User: The target is the ATP-dependent DNA helicase Hel308-like domain-containing protein from Candidatus Bathyarchaeota archaeon.
Target sequence: MHPLLRPRRREYDEVESLAMEHEEEFACEIPDYDDMIEFEQFLGEVKTAAVLKAWIDEVSENDLLERFSVEPGDRYSAILNAEWLLYASQELAKVLGIVGYTKHLSQLTERVRHGVKAELLPLVKLRGIGRVRARMLYNAGLRTVESLKRAPISRLAGVPLIGVKLARLIKEQVGGVVEEEEWRRLEELEAEQKALTTFIEEEPGEDKEIN
Starting binder sequence: MEEDREQARVEAALARFVIFLIPGSAGIDPADLKRLYEELKKILEDASDPFSDRFDFFRLIREERRR

Folding the sequences together gives this model.
Amino acid sequence: MHPLLRPRRREYDEVESLAMEHEEEFACEIPDYDDMIEFEQFLGEVKTAAVLKAWIDEVSENDLLERFSVEPGDRYSAILNAEWLLYASQELAKVLGIVGYTKHLSQLTERVRHGVKAELLPLVKLRGIGRVRARMLYNAGLRTVESLKRAPISRLAGVPLIGVKLARLIKEQVGGVVEEEEWRRLEELEAEQKALTTFIEEEPGEDKEIN
Amino acid sequence: MEEDREQARVEAALARFVIFLIPGSAGIDPADLKRLYEELKKILEDASDPFSDRFDFFRLIREERRR
Repeated sequence: MHPLLRPRRREYDEVESLAMEHEEEFACEIPDYDDMIEFEQFLGEVKTAAVLKAWIDEVSENDLLERFSVEPGDRYSAILNAEWLLYASQELAKVLGIVGYTKHLSQLTERVRHGVKAELLPLVKLRGIGRVRARMLYNAGLRTVESLKRAPISRLAGVPLIGVKLARLIKEQVGGVVEEEEWRRLEELEAEQKALTTFIEEEPGEDKEIN
Repeated sequence: MEEDREQARVEAALARFVIFLIPGSAGIDPADLKRLYEELKKILEDASDPFSDRFDFFRLIREERRR
């Protein structure tokens, strides 16, 4: 387990430059170069913050790996540690009498957990709906639980990366009506098209013949 | 025990960046953020003392969060 995302030696200049761009955002001063141990630890903290900020700004997992050289396991560890520290921060704020920030800190915690901007939080709570699918629903105008409840199942199934089976799961979770004849028709169409394009061995979820 | 102290030191280091992750958009007063950061850091550094009241508090919070 690796709680800090330590930069490689070739990354030091880039991470230092990033820290200088955001110098006014730190509550602490940037360490003096005289202490290499403290300075290297600071660079790890900057890289970790940059990765977590990108994560909650919905940067893709592939771009995180490409831009930051962060493996999924290390990202997962950083996310868990950040969730823990945000929880501890909320409790400490109560003890210190620092009021008015509980909602913001709680929202930030959920954003770290799911890797999304705040507007997607109502959607990512649904089973089967992660950060990518939530963004697809949102961009299609399906931005609230109520909108999902009212939408015809054909509209849900037509959203990229959703498909017929997940569309039904969504409707069931939100208490919407599933038009059984239409769902069966869509299921048959999806199976027919899948049979025509079944030479692709990997998929990030349901049938997505698209990438 | 040494692993717990090392973990606590690493978690204190992360506090600087989790708390500052989105300072402007969170609407947190920079002075409050600095107070919170400094107290969190102090508590996490003290977490290596098994008899500290702060160590017991954060150990219990960590155990509840890991469930």
Every structure and binding effect discussed here is computed; none has been measured. The first mutant is Pro23Arg + Ser25Glu, both near the end of the binder's helix 1. How does it compare with the start?

Reply: It is predicted to bind better, so both edits enter the working design. Pro23 makes only marginal contact with the target's Glu25, while Arg23 lies against it. Binder Ser25 has no steady partner; its replacement, Glu25, forms salt bridges with target Lys53 and Arg111 and rests on Ile56 and Leu108. Opposite charges probably help here, although target Asp57 is close by and carries the same charge as the new glutamate. The two edits arrive together, so their shares can't be separated.

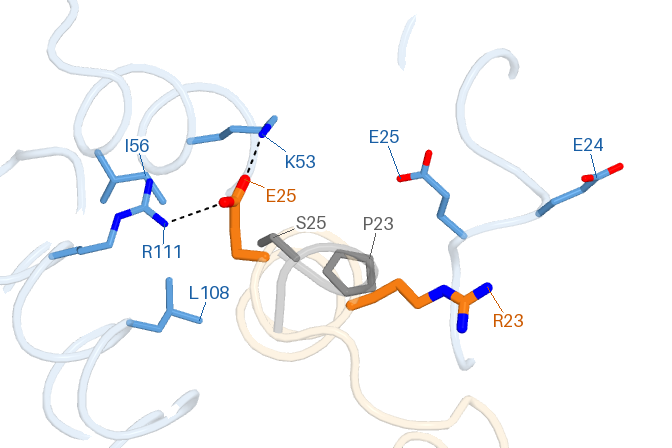
Close-up of Ser25Glu and Pro23Arg, old side chains gray, new ones orange and target residues blue, including Glu25, Lys53 and Arg111, with the old binder laid onto the new pose. Throughout, dashed lines are the polar contacts of just the one model drawn; the text counts only contacts that most of the models share.

User: Next, Val18Phe + Arg54Val, in helix 1 and helix 3. What happens?

Reply: This mutant is predicted to bind far worse, and the working design stays as it was. Before the edits, Val18 sits against target Leu85 and Leu86, and Arg54 lies along Trp84. Afterwards the model can't place the binder with confidence, so there are no new contacts to interpret. Phenylalanine may simply be too large for the space valine occupies, but the loss of Arg54 could matter as much.

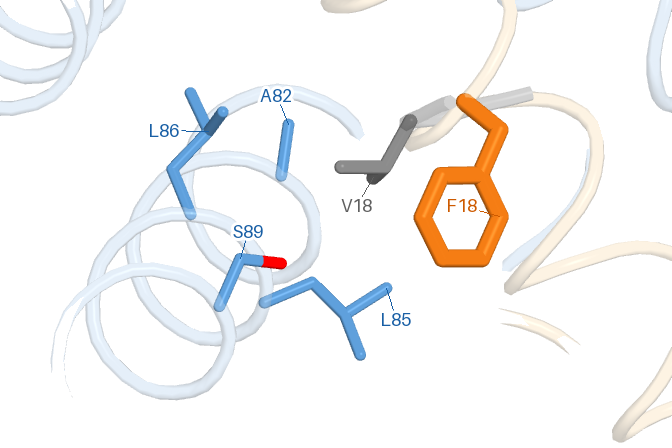
Close-up of Val18Phe, the mutant laid onto the earlier design's pose, with target residues Ala82, Leu85, Leu86 and Ser89.

User: And Arg9Met + Phe17Met, both in helix 1?

Reply: The pair is predicted to improve binding, and both edits are kept. Arg9 has no steady contact, whereas Met9 reaches target Ile37 and Glu38; an apolar side chain plausibly suits the isoleucine. Position 17 is harder to read. Phe17 touches Leu4, Glu45, Thr48, Ala49, Leu52, Ala82 and Leu85, and Met17 keeps only Thr48, Ala49 and Leu52, so contact there shrinks. Elsewhere, binder Arg5 gains a salt bridge with target Asp35, Glu6 settles against Ile37, and Leu36 loses Ala93.

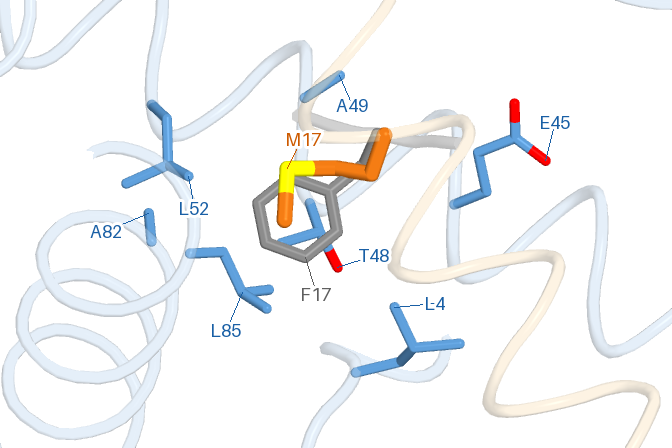
Close-up of Phe17Met, with target residues Leu4, Glu45, Thr48, Ala49, Leu52, Ala82 and Leu85.

User: Now take Leu36Asn + Arg54Glu, in helices 2 and 3.

Reply: Binding is predicted to be far worse, so neither edit is carried forward. In the working design, Leu36 packs against target Ser89 and Leu92, and Arg54 against Trp84. The mutant has no reliable predicted pose. A likely factor is that polar asparagine is a poor substitute for leucine beside Leu92, but the charge reversal at position 54 comes with it, and the two aren't tested apart.

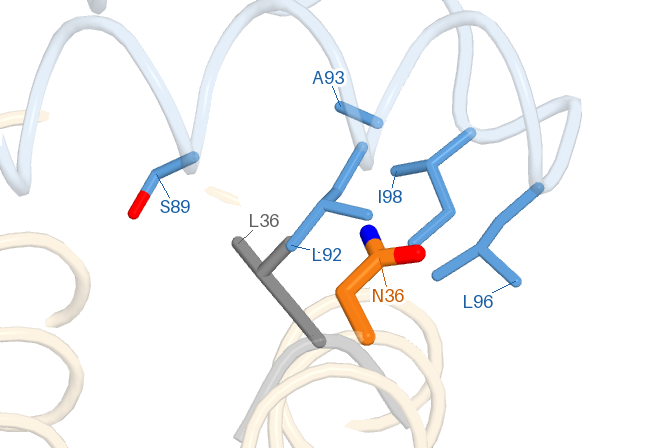
Close-up of Leu36Asn, the mutant laid onto the earlier design's pose, with target residues Ser89, Leu92, Ala93, Leu96 and Ile98.

User: What does Ala26Leu + Ile43Arg do? Position 26 is at the end of helix 1 and 43 is in helix 2.

Reply: Essentially nothing: predicted binding is about the same, and the working design is unchanged. Ala26 only grazes target Tyr101, His104 and Leu105, while Leu26 makes firmer contact with His104 and Leu105. Arg43 still lies on Leu92, as Ile43 does. Phe20, Arg35 and Tyr37 each pick up a contact, and Phe51 loses Leu85. The longer leucine probably explains the added contact at 26, yet the contacts don't show why this brings no overall gain.

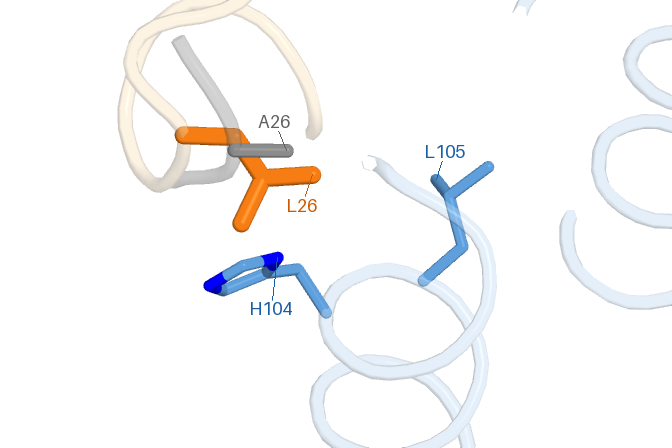
Close-up of Ala26Leu, with target residues His104 and Leu105.

User: Then Asp29Ser + Leu36Arg, the first in the loop after helix 1, the second in helix 2?

Reply: It is predicted to impair binding severely, and both edits are dropped. Asp29 of the binder makes a hydrogen bond through its backbone to target Tyr101, and Leu36 again covers Ser89 and Leu92. With the edits, no trustworthy pose emerges. Placing a charged arginine where leucine meets Leu92 is a plausible cause, though the serine edit can't be excluded.

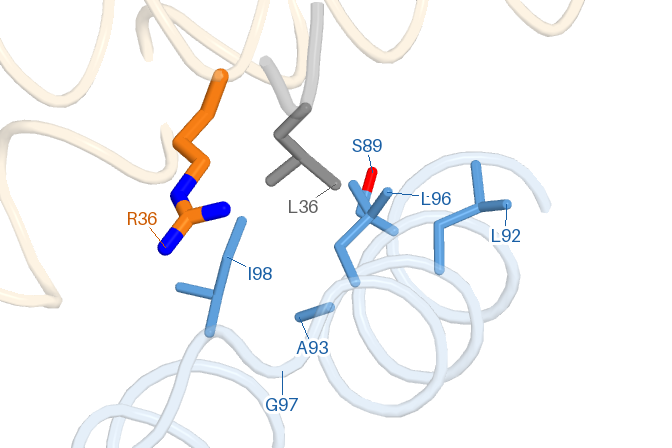
Close-up of Leu36Arg, the mutant laid onto the earlier design's pose, with target residues Ser89, Leu92, Ala93, Leu96, Gly97 and Ile98.

User: How about Ala13Pro + Phe58Ile, in helices 1 and 3?

Reply: The mutant is predicted to bind about as well as the working design, which therefore stays put. Ala13 rests on target Gln41; Pro13 does too and adds Glu45. Phe58 packs on Trp84 and Tyr87, and Ile58 keeps both while adding Ala88 and Glu91. Arg16 gains a backbone hydrogen bond to Glu45, but Glu6 loses Ile37 and Val10 loses Gln41. Isoleucine is apolar like phenylalanine, which may be why this surface accepts it.

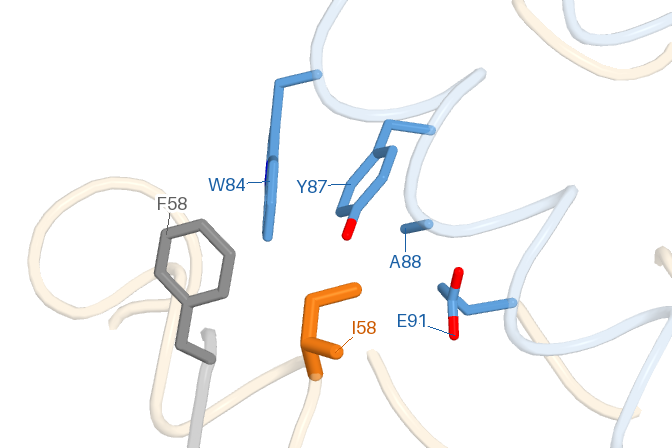
Close-up of Phe58Ile, with target residues Trp84, Tyr87, Ala88 and Glu91.

User: Arg5Thr + Leu36Phe, in helices 1 and 2?

Reply: This one is computed to be strongly unfavorable, and the working design stands. Arg5 holds a salt bridge with target Asp35, which uncharged threonine can't replace. Leu36 has its usual place on Ser89 and Leu92. The mutant's pose isn't predicted with confidence, so the effect of Phe36 can't be seen directly. Phenylalanine is apolar too, so if position 36 is responsible, size or shape would matter there as well as polarity.

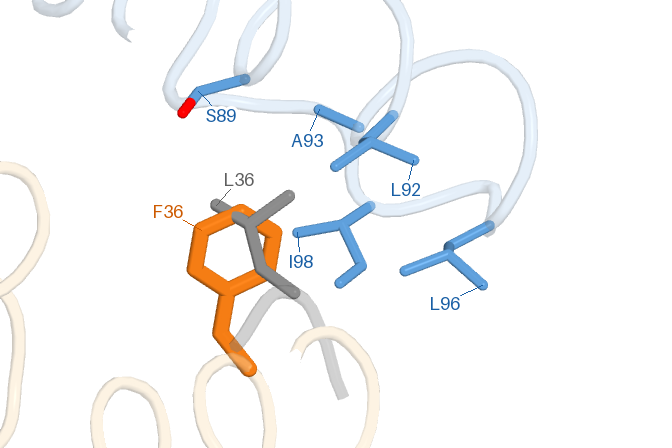
Close-up of Leu36Phe, with target residues Ser89, Leu92, Ala93, Leu96 and Ile98.

User: Met17Trp + Glu25Asp, both in helix 1?

Reply: Predicted binding is far worse, and neither edit is kept. Here the pose does hold. Trp17 retains target Thr48 and Leu52, loses Ala49, and adds Leu4, Glu45 and Ala82. Asp25 keeps the salt bridges with Lys53 and Arg111 as well as the contact with Leu108, but no longer touches Ile56. Glu6, Val10 and Phe51 each lose a contact. Tryptophan's bulk may strain the fit, but the listed contacts don't account for so large a drop.

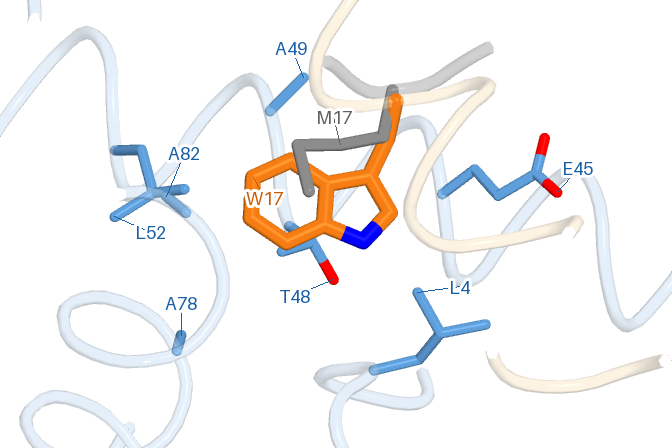
Close-up of Met17Trp, with target residues Leu4, Glu45, Thr48, Ala49, Leu52, Ala78 and Ala82.

User: Consider a single edit, Ile28Met, in the loop between helices 1 and 2.

Reply: It is predicted to improve binding, and Met28 joins the working design. Ile28 packs on target Tyr101; Met28 does the same and also reaches Ile98. Methionine's longer, flexible, apolar side chain probably makes that possible. Ala26 gains His104, while Phe51 gives up Asn81 and Leu85. Since nothing else changes, the predicted gain belongs to this edit.

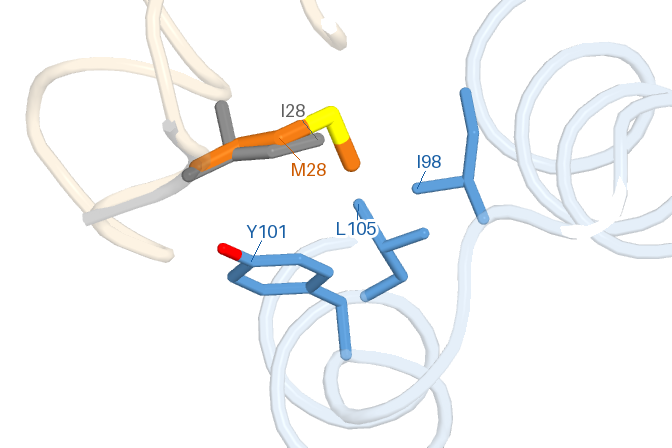
Close-up of Ile28Met, with target residues Ile98, Tyr101 and Leu105.

User: Now four at once: Met28Ala + Leu36Tyr + Leu40Phe + Leu44Glu, one in the loop and three in helix 2.

Reply: The combination is predicted to bind far worse, so all four are discarded. In the working design, Met28 covers target Ile98 and Tyr101, Leu36 covers Ser89 and Leu92, Leu40 also meets Leu92, and Leu44 meets Leu85. No dependable pose is predicted for the mutant. A charged glutamate facing Leu85 looks unfavorable, but any of the four could be the main cause.

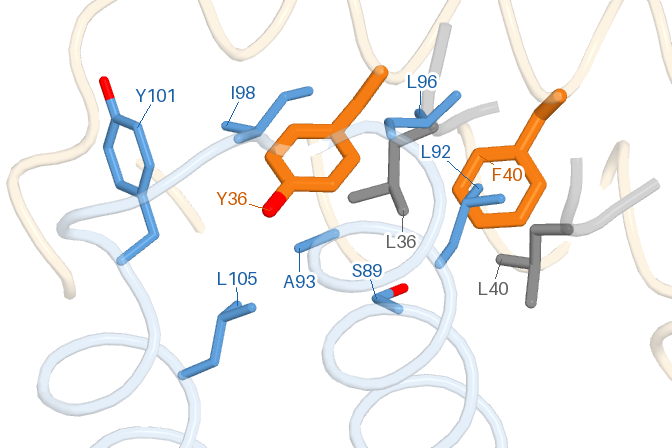
Close-up of Leu36Tyr and Leu40Phe, with target residues Ser89, Leu92, Ala93, Leu96, Ile98, Tyr101 and Leu105.

User: Gly24Val + Lys34Glu, in helices 1 and 2?

Reply: Binding is predicted to be better, and both edits are carried forward. Gly24 has no steady contact, whereas Val24 packs on target Glu25 and Lys53. Glycine has no side chain to offer, so valine plausibly helps by adding surface. Position 34 has no steady target contact before or after, so the contacts give Glu34 no visible role, though they don't prove it neutral.

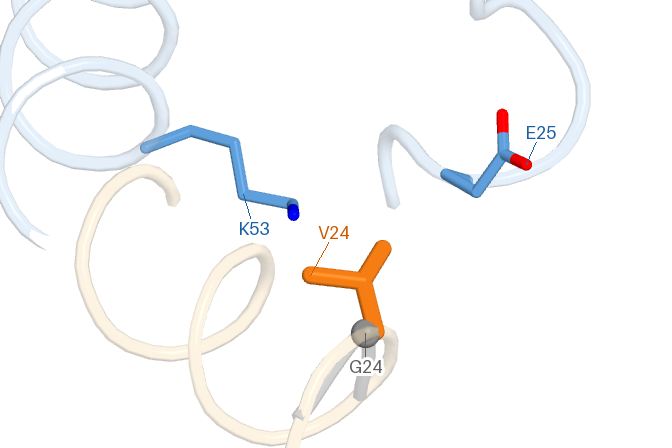
Close-up of Gly24Val, with target residues Glu25 and Lys53.

User: Next is Ala26Leu + Glu38Arg + Glu39Arg + Arg65Lys, spread over all three helices.

Reply: The mutant is predicted to bind better, and all four edits are kept. Ala26 touches His104 alone; Leu26 covers Tyr101, His104, Leu105 and Leu108. Arg38 makes no steady contact, like Glu38 before it, and Arg39 keeps Leu92 and Leu96. Lys65 stays on Val95 and adds a salt bridge with target Glu91, a natural pairing of opposite charges. Arg16 also gains a salt bridge, with target Glu29, while the backbone hydrogen bond from binder Asp29 to Tyr101 is lost. Ala26Leu brought no gain alongside Ile43Arg, so it can't simply be credited here.

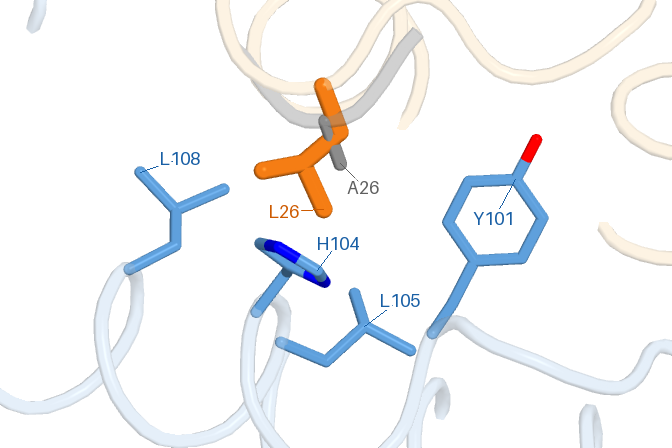
Close-up of Ala26Leu, with target residues Tyr101, His104, Leu105 and Leu108.

User: And Leu21Phe alone, in helix 1?

Reply: It is predicted to bind worse, so Leu21 stays. Oddly, contact increases: Leu21 packs on target Leu52 and Lys53, and Phe21 adds Ile56, Leu86, Leu108 and Val112. Around it, Ala13 loses Leu4, Met17 loses Ala82 and Val18 loses Leu86, though Leu14 and Met17 make new contacts too. The larger ring may disturb its neighbors, but the contacts don't settle the matter.

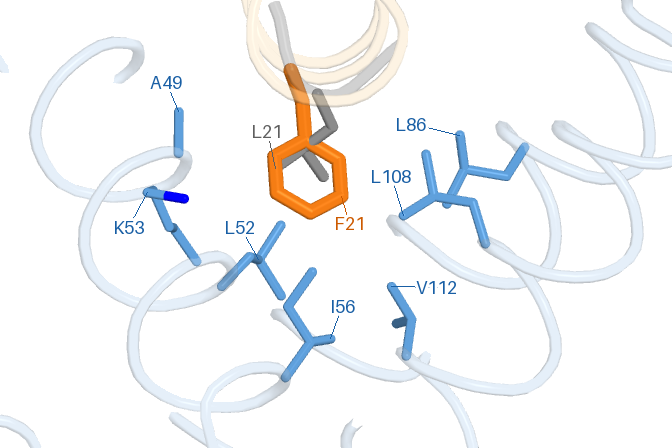
Close-up of Leu21Phe, with target residues Ala49, Leu52, Lys53, Ile56, Leu86, Leu108 and Val112.

User: What about Leu14Phe + Met17Ser, also in helix 1?

Reply: The pair is computed to be favorable, and both edits enter the working design. Leu14 packs on target Pro3 and Leu4; Phe14 keeps these and adds Thr48, Ala78, Asn81, Ala82 and Leu85. Ser17 gives up Leu52 and Ala82 but stays on Thr48 and Ala49, and its side chain hydrogen-bonds to the backbone of Glu45. The large apolar ring at 14 probably suits this mostly apolar patch. How much Ser17 contributes is unresolved.

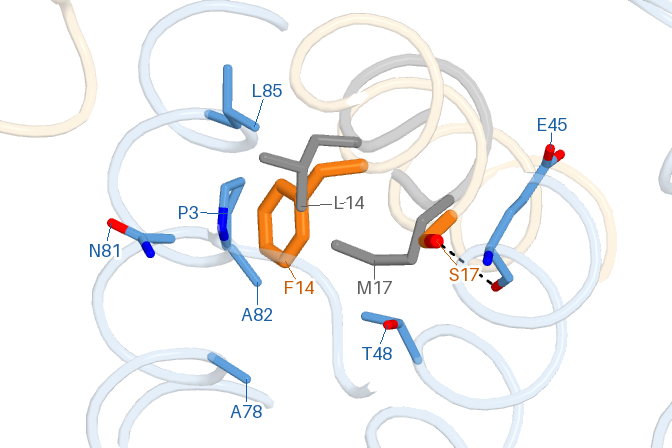
Close-up of Leu14Phe and Met17Ser, with target residues Pro3, Glu45, Thr48, Ala78, Asn81, Ala82 and Leu85.

User: Which design is best overall?

Reply: The one carrying every edit kept so far, ending with Leu14Phe + Met17Ser. It is predicted to bind far better than the start, with a confident modelled interface.
Final binder sequence: MEEDREQAMVEAAFARSVIFLIRVELGMDPADLERLYRRLKKILEDASDPFSDRFDFFRLIREEKRR

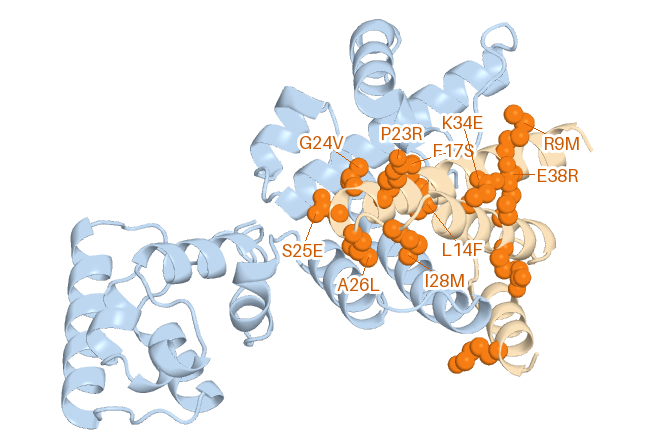
The whole final complex, target pale blue and binder pale orange, with the side chains that differ from the start shown as orange spheres.

User: So what does this target want from a binder?

Reply: The predictions favor an apolar core with charges matched around it. In helix 1, position 14 seems to suit a large apolar side chain, against Pro3, Leu4, Ala82 and Leu85. Position 17 seems to prefer something smaller: methionine and then serine appear in better mutants, tryptophan in a much worse one, though always with a partner edit. Position 21 favors leucine over phenylalanine, and 28, in the loop, methionine over isoleucine; both were tested alone.

In helix 2, keep Leu36 on Ser89 and Leu92. Asparagine, arginine, phenylalanine and tyrosine there all coincide with much worse predictions, though never in isolation. In helix 3, Arg54 against Trp84 deserves similar caution, while position 58 seems to accept phenylalanine or isoleucine.

For charge, a glutamate at 25 can pair with Lys53 and Arg111, and basic residues at 16, 38, 41 and 65 can pair with Glu29, Glu45 or Glu91. Avoid polar or charged replacements in the leucine-rich core, and don't assume that a bigger side chain, or more contacts, means better predicted binding: Leu21Phe adds contacts and still fares worse.